Reshaping a minibinder against a ribonuclease P protein

The target was the ribonuclease P protein component of Nanchangia anserum: MVRGADFTFALRKGRHGGTRHFVVHYATGQSEHRAPLVGFAVPKRQIPLAVDRKRVARRLRHLMREHLGDLEDYSRLVITVKAPAAQASSAELRACLDKGLSKVGIDADPGQAAD

The starting design was a minibinder of 68 residues: NDDENEVELSFLMADGRSMTVDMVRTKDGIRASMEPDEGDFSDSDTMEIAEFALPVIMLTLELLEAEQ

The predicted pose of the binder on its target:
């Protein structure tokens, strides 16, 4: 099994959702590994400065920690960042992350204990 | 310019560990710098991330080209 090529195909065929700040792809049932894994991709064409790319990635990792329990076993999530994310507030990133996750079927805790 | 297709990668594991992967094109090919941000990574964990990094890059480049 060619793991890299197979996963690229699975990500393309999986669920995806675009928002203002990023695109979310979610592939289930395709990983050999039980534990979910989240990848953030920050293209230089979208955010030219490395310091800005690293900062956006760190902010998204922080926000995404709240949703790790909502990911299915054997899944992979990819968040591809768009240029507006470099200038977004934490509130804007959080709202767009919630929207993107919802579009691919990842809902926050239904009880909305939220926080 | 090939540098314009560069993609910075970051990974977050279900247990909260995280790693940053910087990909650099060189004359000898592509080199990856993998730096844990939080937590410790075994060789097995690092290999898992490296194997996922390639499809993440490929998907990202396809998305950028489709938006042209």
């Amino acid at each position: 099994m060619v793991r890299g090529a197979d996963f690229t195909f699975a990500l393309r065929k999986g669920r995806h959702g675009g928002t203002r700040h990023f695109v979310v792809h979610y592939a289930t049932g395709q990983s050999e590994h039980r534990a979910p894994l989240v990848g953030f991709a920050v293209p230089k064409r979208q955010i030219p400065l490395a310091v800005d790319r690293k900062r956006v990635a760190r902010r998204l990792r922080h926000l995404m920690r709240e949703h790790l329990g909502d990911l299915e076993d054997y899944s992979r999530l990819v968040i591809t960042v768009k240029a507006p994310a470099a200038q977004a507030s934490s509130a804007e990133l959080r709202a767009c992350l919630d929207k993107g996750l919802s579009k691919v079927g990842i809902d926050a805790d239904p009880g909305q204990a939220a926080d | 310019n090939d540098d314009e297709n560069e993609v910075e990668l970051s990974f977050l594991m279900a247990d909260g560990r995280s790693m940053t992967v910087d990909m650099v094109r060189t004359k000898d090919g592509i080199r990856a710098s993998m730096e844990p941000d939080e937590g410790d990574f075994s060789d097995s964990d690092t290999m898992e991330i490296a194997e996922f990094a390639l499809p993440v890059i490929m998907l990202t480049l396809e998305l950028l080209e489709a938006e042209q």

The site centered on a target strand running from L37 to P43. The binder's first strand lay alongside it, making backbone hydrogen bonds to target V38, F40 and V42. On one flank, acidic binder side chains met the target's R53, K54, R61 and R65. On the other, the binder's helix covered a largely nonpolar surface that included target F7, L11, L37 and V78.

All structures and binding outcomes here came from computation, and none from measurement. Each variant made a few swaps in the incumbent, the best design up to that point. Swaps always refer to binder positions.

1. The first variant was E6R+E38Y. Binder E6 touched target K44 and shared a backbone hydrogen bond with it, while E38 formed a salt bridge with target R65. Computed binding held level, and the starting design stayed. R6 kept both contacts, Y38 found no steady partner, and binder D3 gained a salt bridge to target K44, which may have offset the lost one.

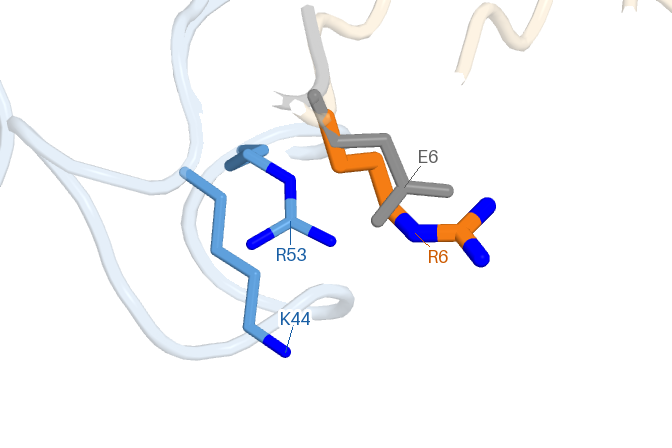
E6R is shown near target K44 and R53, with the old side chain gray, the new one orange and target residues blue. Here and below, any dashes link polar atoms that lie close in one sampled model; some don't hold up in repeat predictions, and the text doesn't count them.

2. Next came L9V+E67M. In the binder's first strand, L9 rested on target A41, and in its helix, E67 only grazed target K82. Computed binding went up, making this the incumbent. V9 touched target G39 as well as A41, and M67 lay against K82. Valine suits strands and methionine can pack along a lysine's carbon chain, so either swap could have helped.

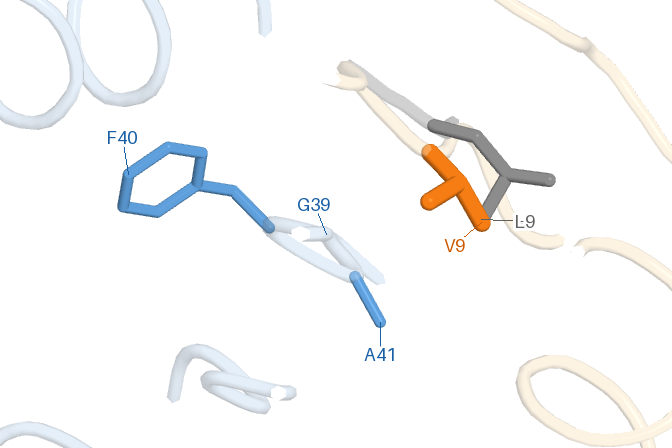
L9V is shown with target G39, F40 and A41.

3. V7A+P55L changed a strand valine that touched target A41 and P43, and a helix proline that touched target G4, F7 and T8. Computed binding went down sharply. A7 hardly reached the target, and L55 kept F7 and T8 but lost G4. Alanine probably left a gap, though the larger residue at 55 may also have fitted poorly.

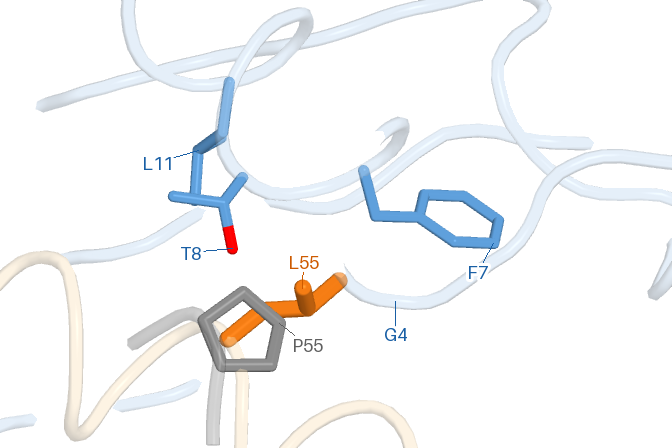
P55L appears beside target G4, F7, T8 and L11.

4. F52L+M67K altered two helix residues: F52, which covered target L37, R76 and V78, and M67, which touched target K82. The result was a large drop in computed binding. L52 retained only L37, and K67 had no lasting contact. Losing the broad aromatic ring and placing one lysine near another were both plausible costs.

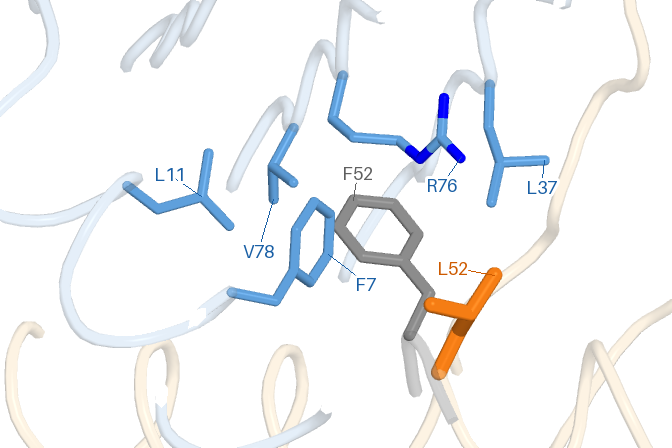
F52L is drawn among target F7, L37, R76 and V78.

5. In D2E+E48L+L63I, binder D2 had no steady partner, E48 touched target H33 and paired with target R76, and L63 met target V23, H25 and T80. Computed binding rose, and all three swaps were carried forward. E2 remained free, L48 kept H33 without the salt bridge, and I63 kept H25 and T80. These contacts did not explain the gain.

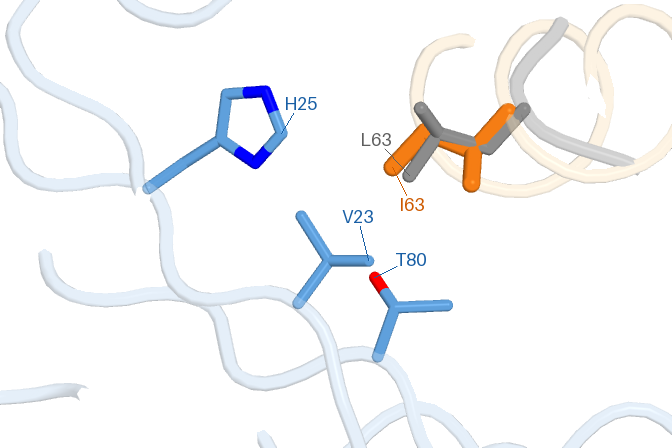
L63I is shown with target V23, H25 and T80.

6. D3F+P55R replaced a loop aspartate salt-bridged to target K44 and the proline lying on target F7 and T8. Computed binding was essentially unchanged, so the incumbent stood. F3 spread over target K44, R45 and P48, while R55 touched target F9. The new packing may have balanced the losses, which included binder M67's contact with target K82.

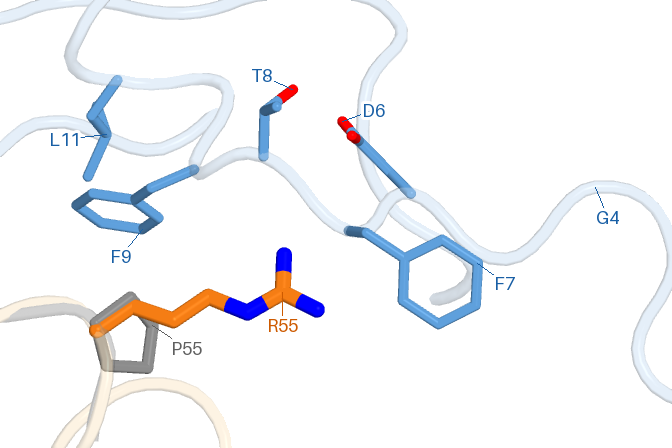
P55R appears near target F7, T8 and F9.

7. V7L+I49V lengthened the valine on target A41 and P43 and shortened a helix isoleucine on target L37. Computed binding went down. L7 kept the same partners, V49 lost its hold on L37, and binder L64 parted from target Q46. Lost packing at 49 or an awkward fit at 7 could have been responsible.

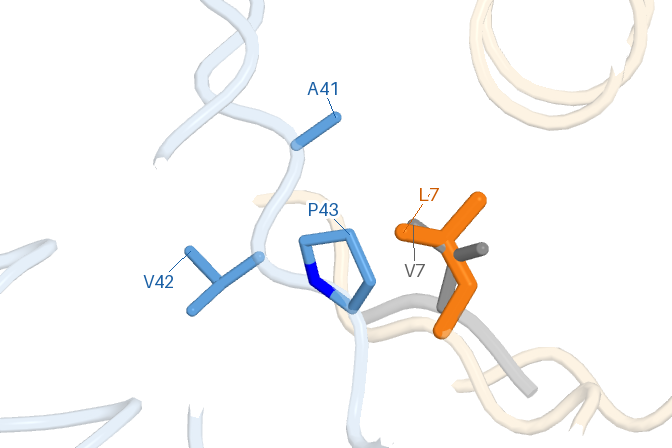
V7L is drawn beside target A41, V42 and P43.

8. Then came S10D+I63V. Binder S10 hydrogen-bonded to target R61 and the backbone of target F40, while I63 touched target H25 and T80. Computed binding barely moved, and neither swap was kept. D10 preserved the backbone bond, formed a salt bridge with R61 and added packing, whereas V63 lost H25. A gain and a loss may have cancelled.

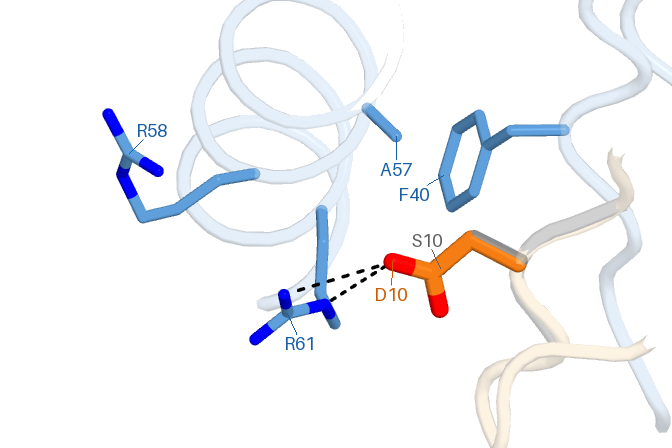
S10D is shown with target F40, A57, R58 and R61.

9. E8D+M13R+F52V involved both strand and helix. Binder E8 formed salt bridges with target R53 and K54, M13 touched target L37, and F52 covered target F7, L37, R76 and V78. Computed binding fell steeply. D8 no longer reached K54, R13 merely brushed the target, and V52 kept only F7. The shrunken contact at 52 echoed variant 4, although all three swaps could have contributed.

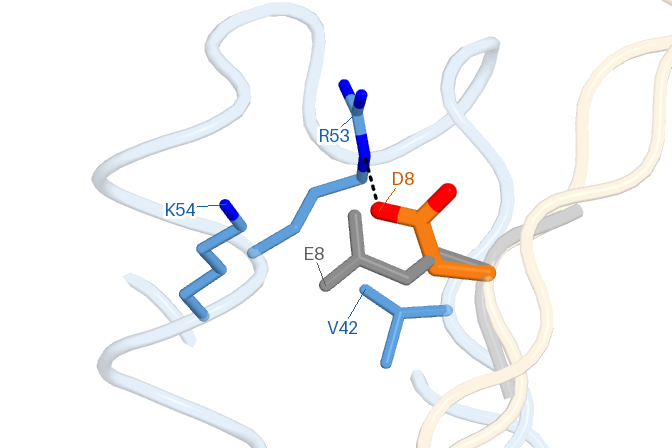
E8D appears with target V42, R53 and K54.

10. E8N+D37S removed two binder charges, one paired with target R53 and K54, the other with target R61. Computed binding went down. N8 kept its backbone bond to target V42 and hydrogen-bonded to R53, but S37 had no steady partner. Reduced contact with the basic flank was a likely cause, despite a new salt bridge from binder E35 to target K54.

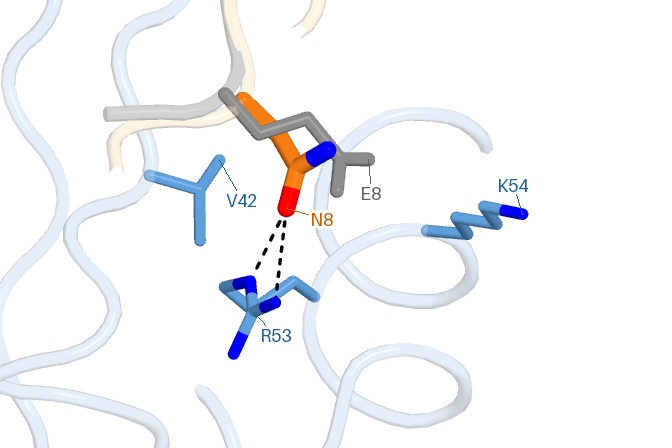
E8N is drawn near target V42, R53 and K54.

11. S10Q+M13Y+L59Y enlarged three binder residues: S10, bonded to target F40 and R61; M13, on target L37; and L59, on target L11 and H25. Computed binding dropped a long way. The new residues kept those partners, and Y59 even added a hydrogen bond to H25. However, binder V9 lost target G39 and binder F52 lost target V78, suggesting that the extra bulk unsettled neighboring packing.

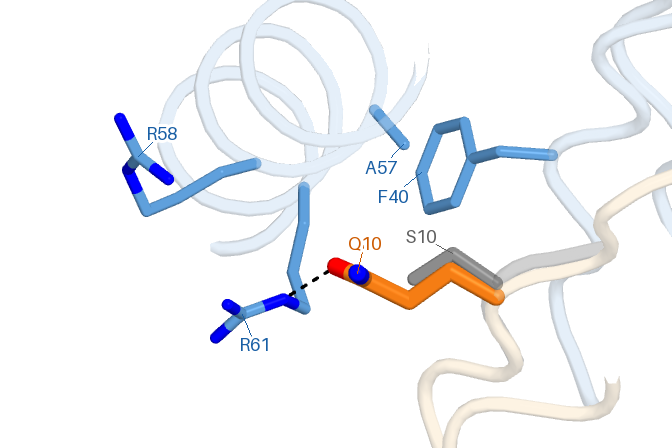
S10Q is shown beside target F40, A57 and R61.

12. With E8M+L48M+E51L, the binder exchanged the glutamate paired with target R53 and K54, the leucine on target H33, and a glutamate with no steady contact. Computed binding stayed about the same, as did the incumbent's standing. M8 lay along target V42, R53 and K54, M48 kept H33, and L51 remained free. Methionine's packing may have substituted for the salt bridges.

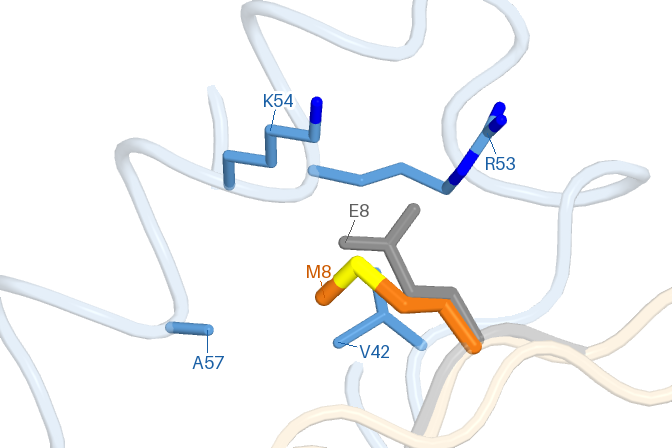
E8M appears among target V42, R53, K54 and A57.

13. L48I+T60I put two isoleucines in the binder's helix, where L48 had touched target H33 and T60 had touched target A41. Computed binding went down by a wide margin. I48 kept H33 and I60 added target T80, but binder L64 lost target Q46. Crowding at 60 may have shifted the helix, though this variant did not separate the swaps.

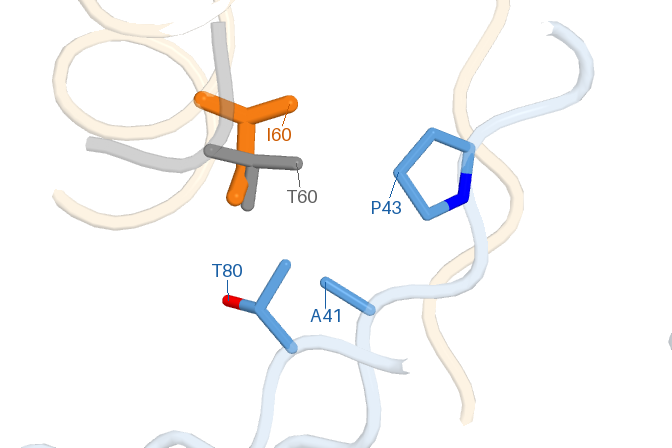
T60I is drawn with target A41, P43 and T80.

14. E8R+E62N replaced binder glutamates that made salt bridges, E8 with target R53 and K54 and E62 with target R12. Computed binding declined. R8 still packed against R53 and K54 but brought a positive charge close to theirs, while N62 scarcely reached R12. Repulsion and the lost charge pairs offered a reasonable explanation.

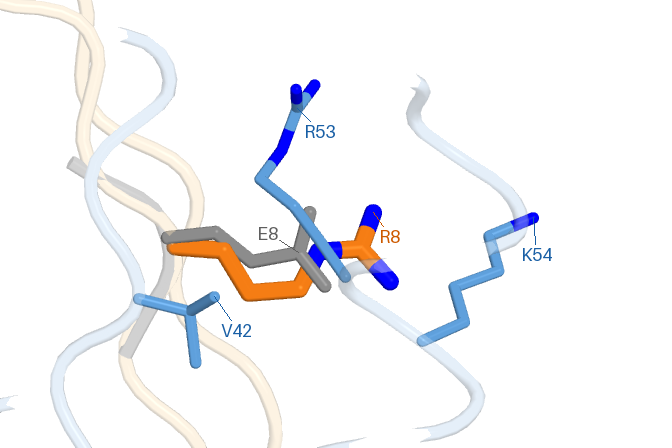
E8R is shown near target V42, R53 and K54.

15. F52I+I63R exchanged the ring over target F7, L37, R76 and V78 and the isoleucine on target H25 and T80. A steep fall in computed binding followed. I52 lost R76 and V78, while R63 hydrogen-bonded to H25 but left T80. Every smaller residue tried at 52 had now accompanied a large loss, pointing to a need for the ring, though never as a lone swap.

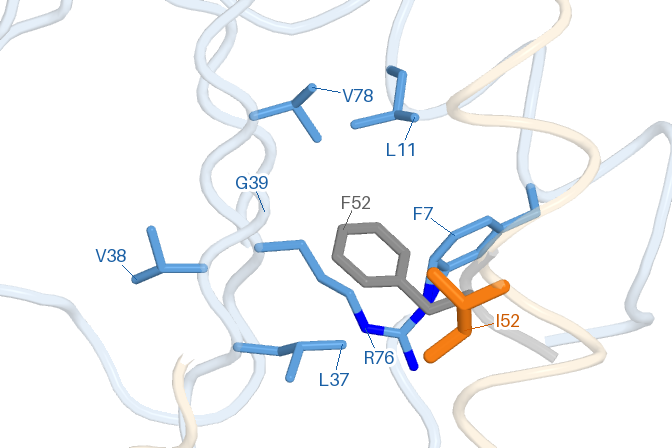
F52I appears among target F7, L37, R76 and V78.

16. In E4P+S18D+L64G, binder E4 had touched target R45, S18 had skimmed target R61, and L64 had rested on target P43 and Q46. Computed binding went far down. P4 made a backbone bond to R45 and D18 formed salt bridges with target R61 and R65, but G64 lost the leucine's packing. That loss, along with glycine's tendency to loosen helices, probably outweighed the new polar contacts.

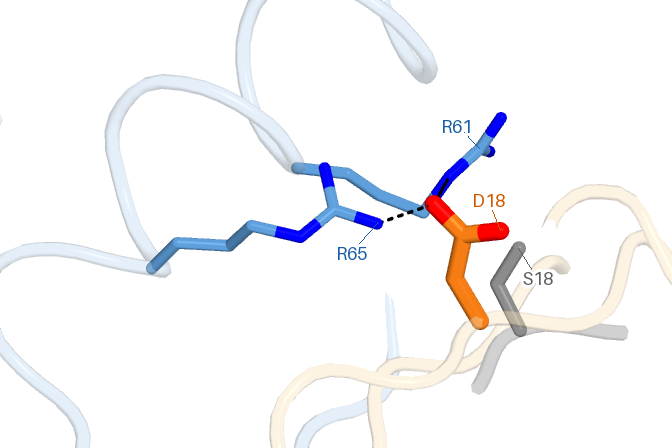
S18D is drawn beside target R61 and R65.

17. L48I+I57Y changed the binder leucine on target H33 and a helix isoleucine with no steady target contact. Computed binding went up, and the variant became the incumbent. I48 still touched H33 and Y57 gained no partner, so the contacts left the rise unexplained. Since L48I was tolerated here, T60I looked the likelier cause of the drop in variant 13.

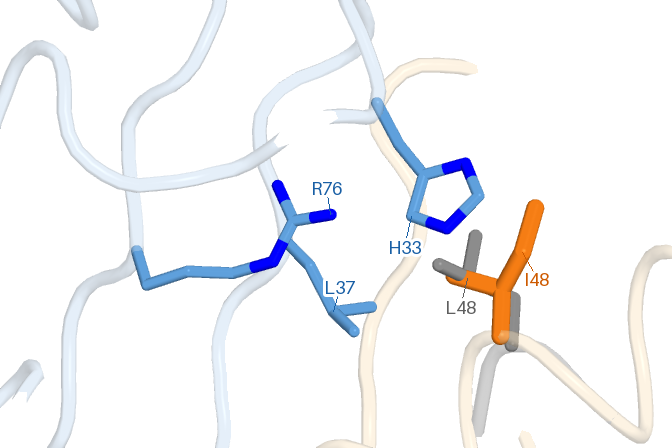
L48I is shown with target H33, L37 and R76.

18. D3S+E8M+M58L replaced binder D3, paired with target K44; E8, paired with target R53 and K54; and M58, which had no steady partner. Computed binding held steady, leaving the incumbent in place. S3 only grazed K44, L58 only grazed target T8, and M8 again lay along target V42, R53 and K54. As in variant 12, packing seemed able to stand in for charge at position 8.

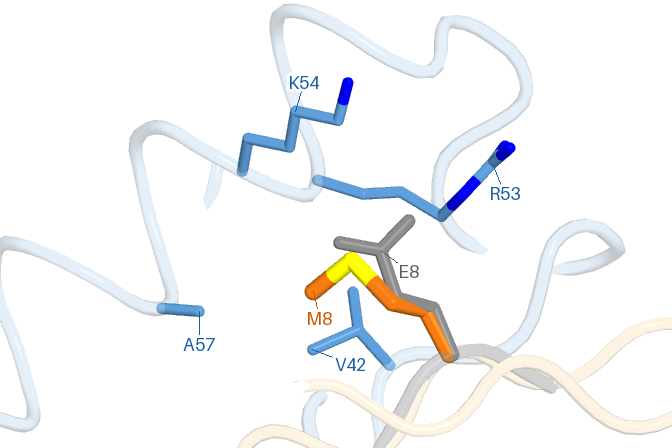
E8M appears beside target V42, R53, K54 and A57.

The best design overall was variant 17, whose computed binding stood far above that of the start. Relative to the start it carried D2E+L9V+E48I+I57Y+L63I+E67M, with position 48 having passed through leucine.

Its sequence was: NEDENEVEVSFLMADGRSMTVDMVRTKDGIRASMEPDEGDFSDSDTMIIAEFALPVYMLTLEILEAMQ

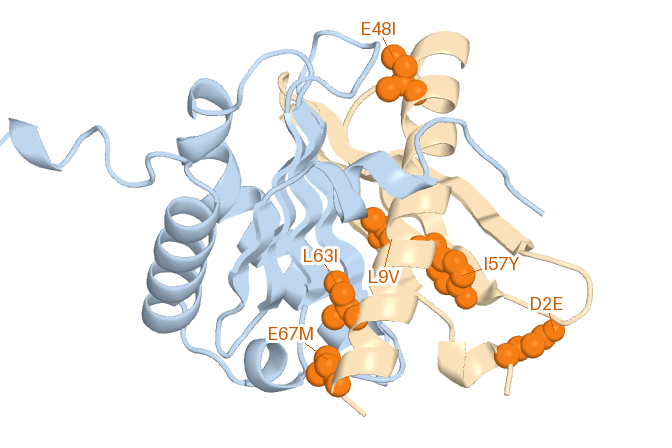
The whole final complex is shown with the target pale blue, the binder pale orange and the side chains that differ from the start as orange spheres.

What, then, did this target want from a binder? The predictions favored keeping the strand pairing, in which binder positions 6, 8, 10 and 12 bonded to the backbones of target K44, V42, F40 and V38. The best design held compact valines at 7 and 9, a small serine at 10, and L12, never varied, against target R61, M64, R65 and L68. At binder position 8, facing target R53 and K54, glutamate and methionine appeared about equally suitable, while shorter or positive side chains occurred only in variants that lost ground.

Along the binder's helix, the predictions favored a close, mostly nonpolar fit: an aromatic F52 over target L37, R76 and V78, a modest T60 by target A41, and aliphatic residues at 48, 59, 63 and 64, with M67 against target K82. They argued against shrinking positions 7, 52 or 64 and against enlarging 59 or 60, although each warning rested on combined swaps. Added salt bridges and hydrogen bonds did not raise computed binding in variants that also gave up existing packing.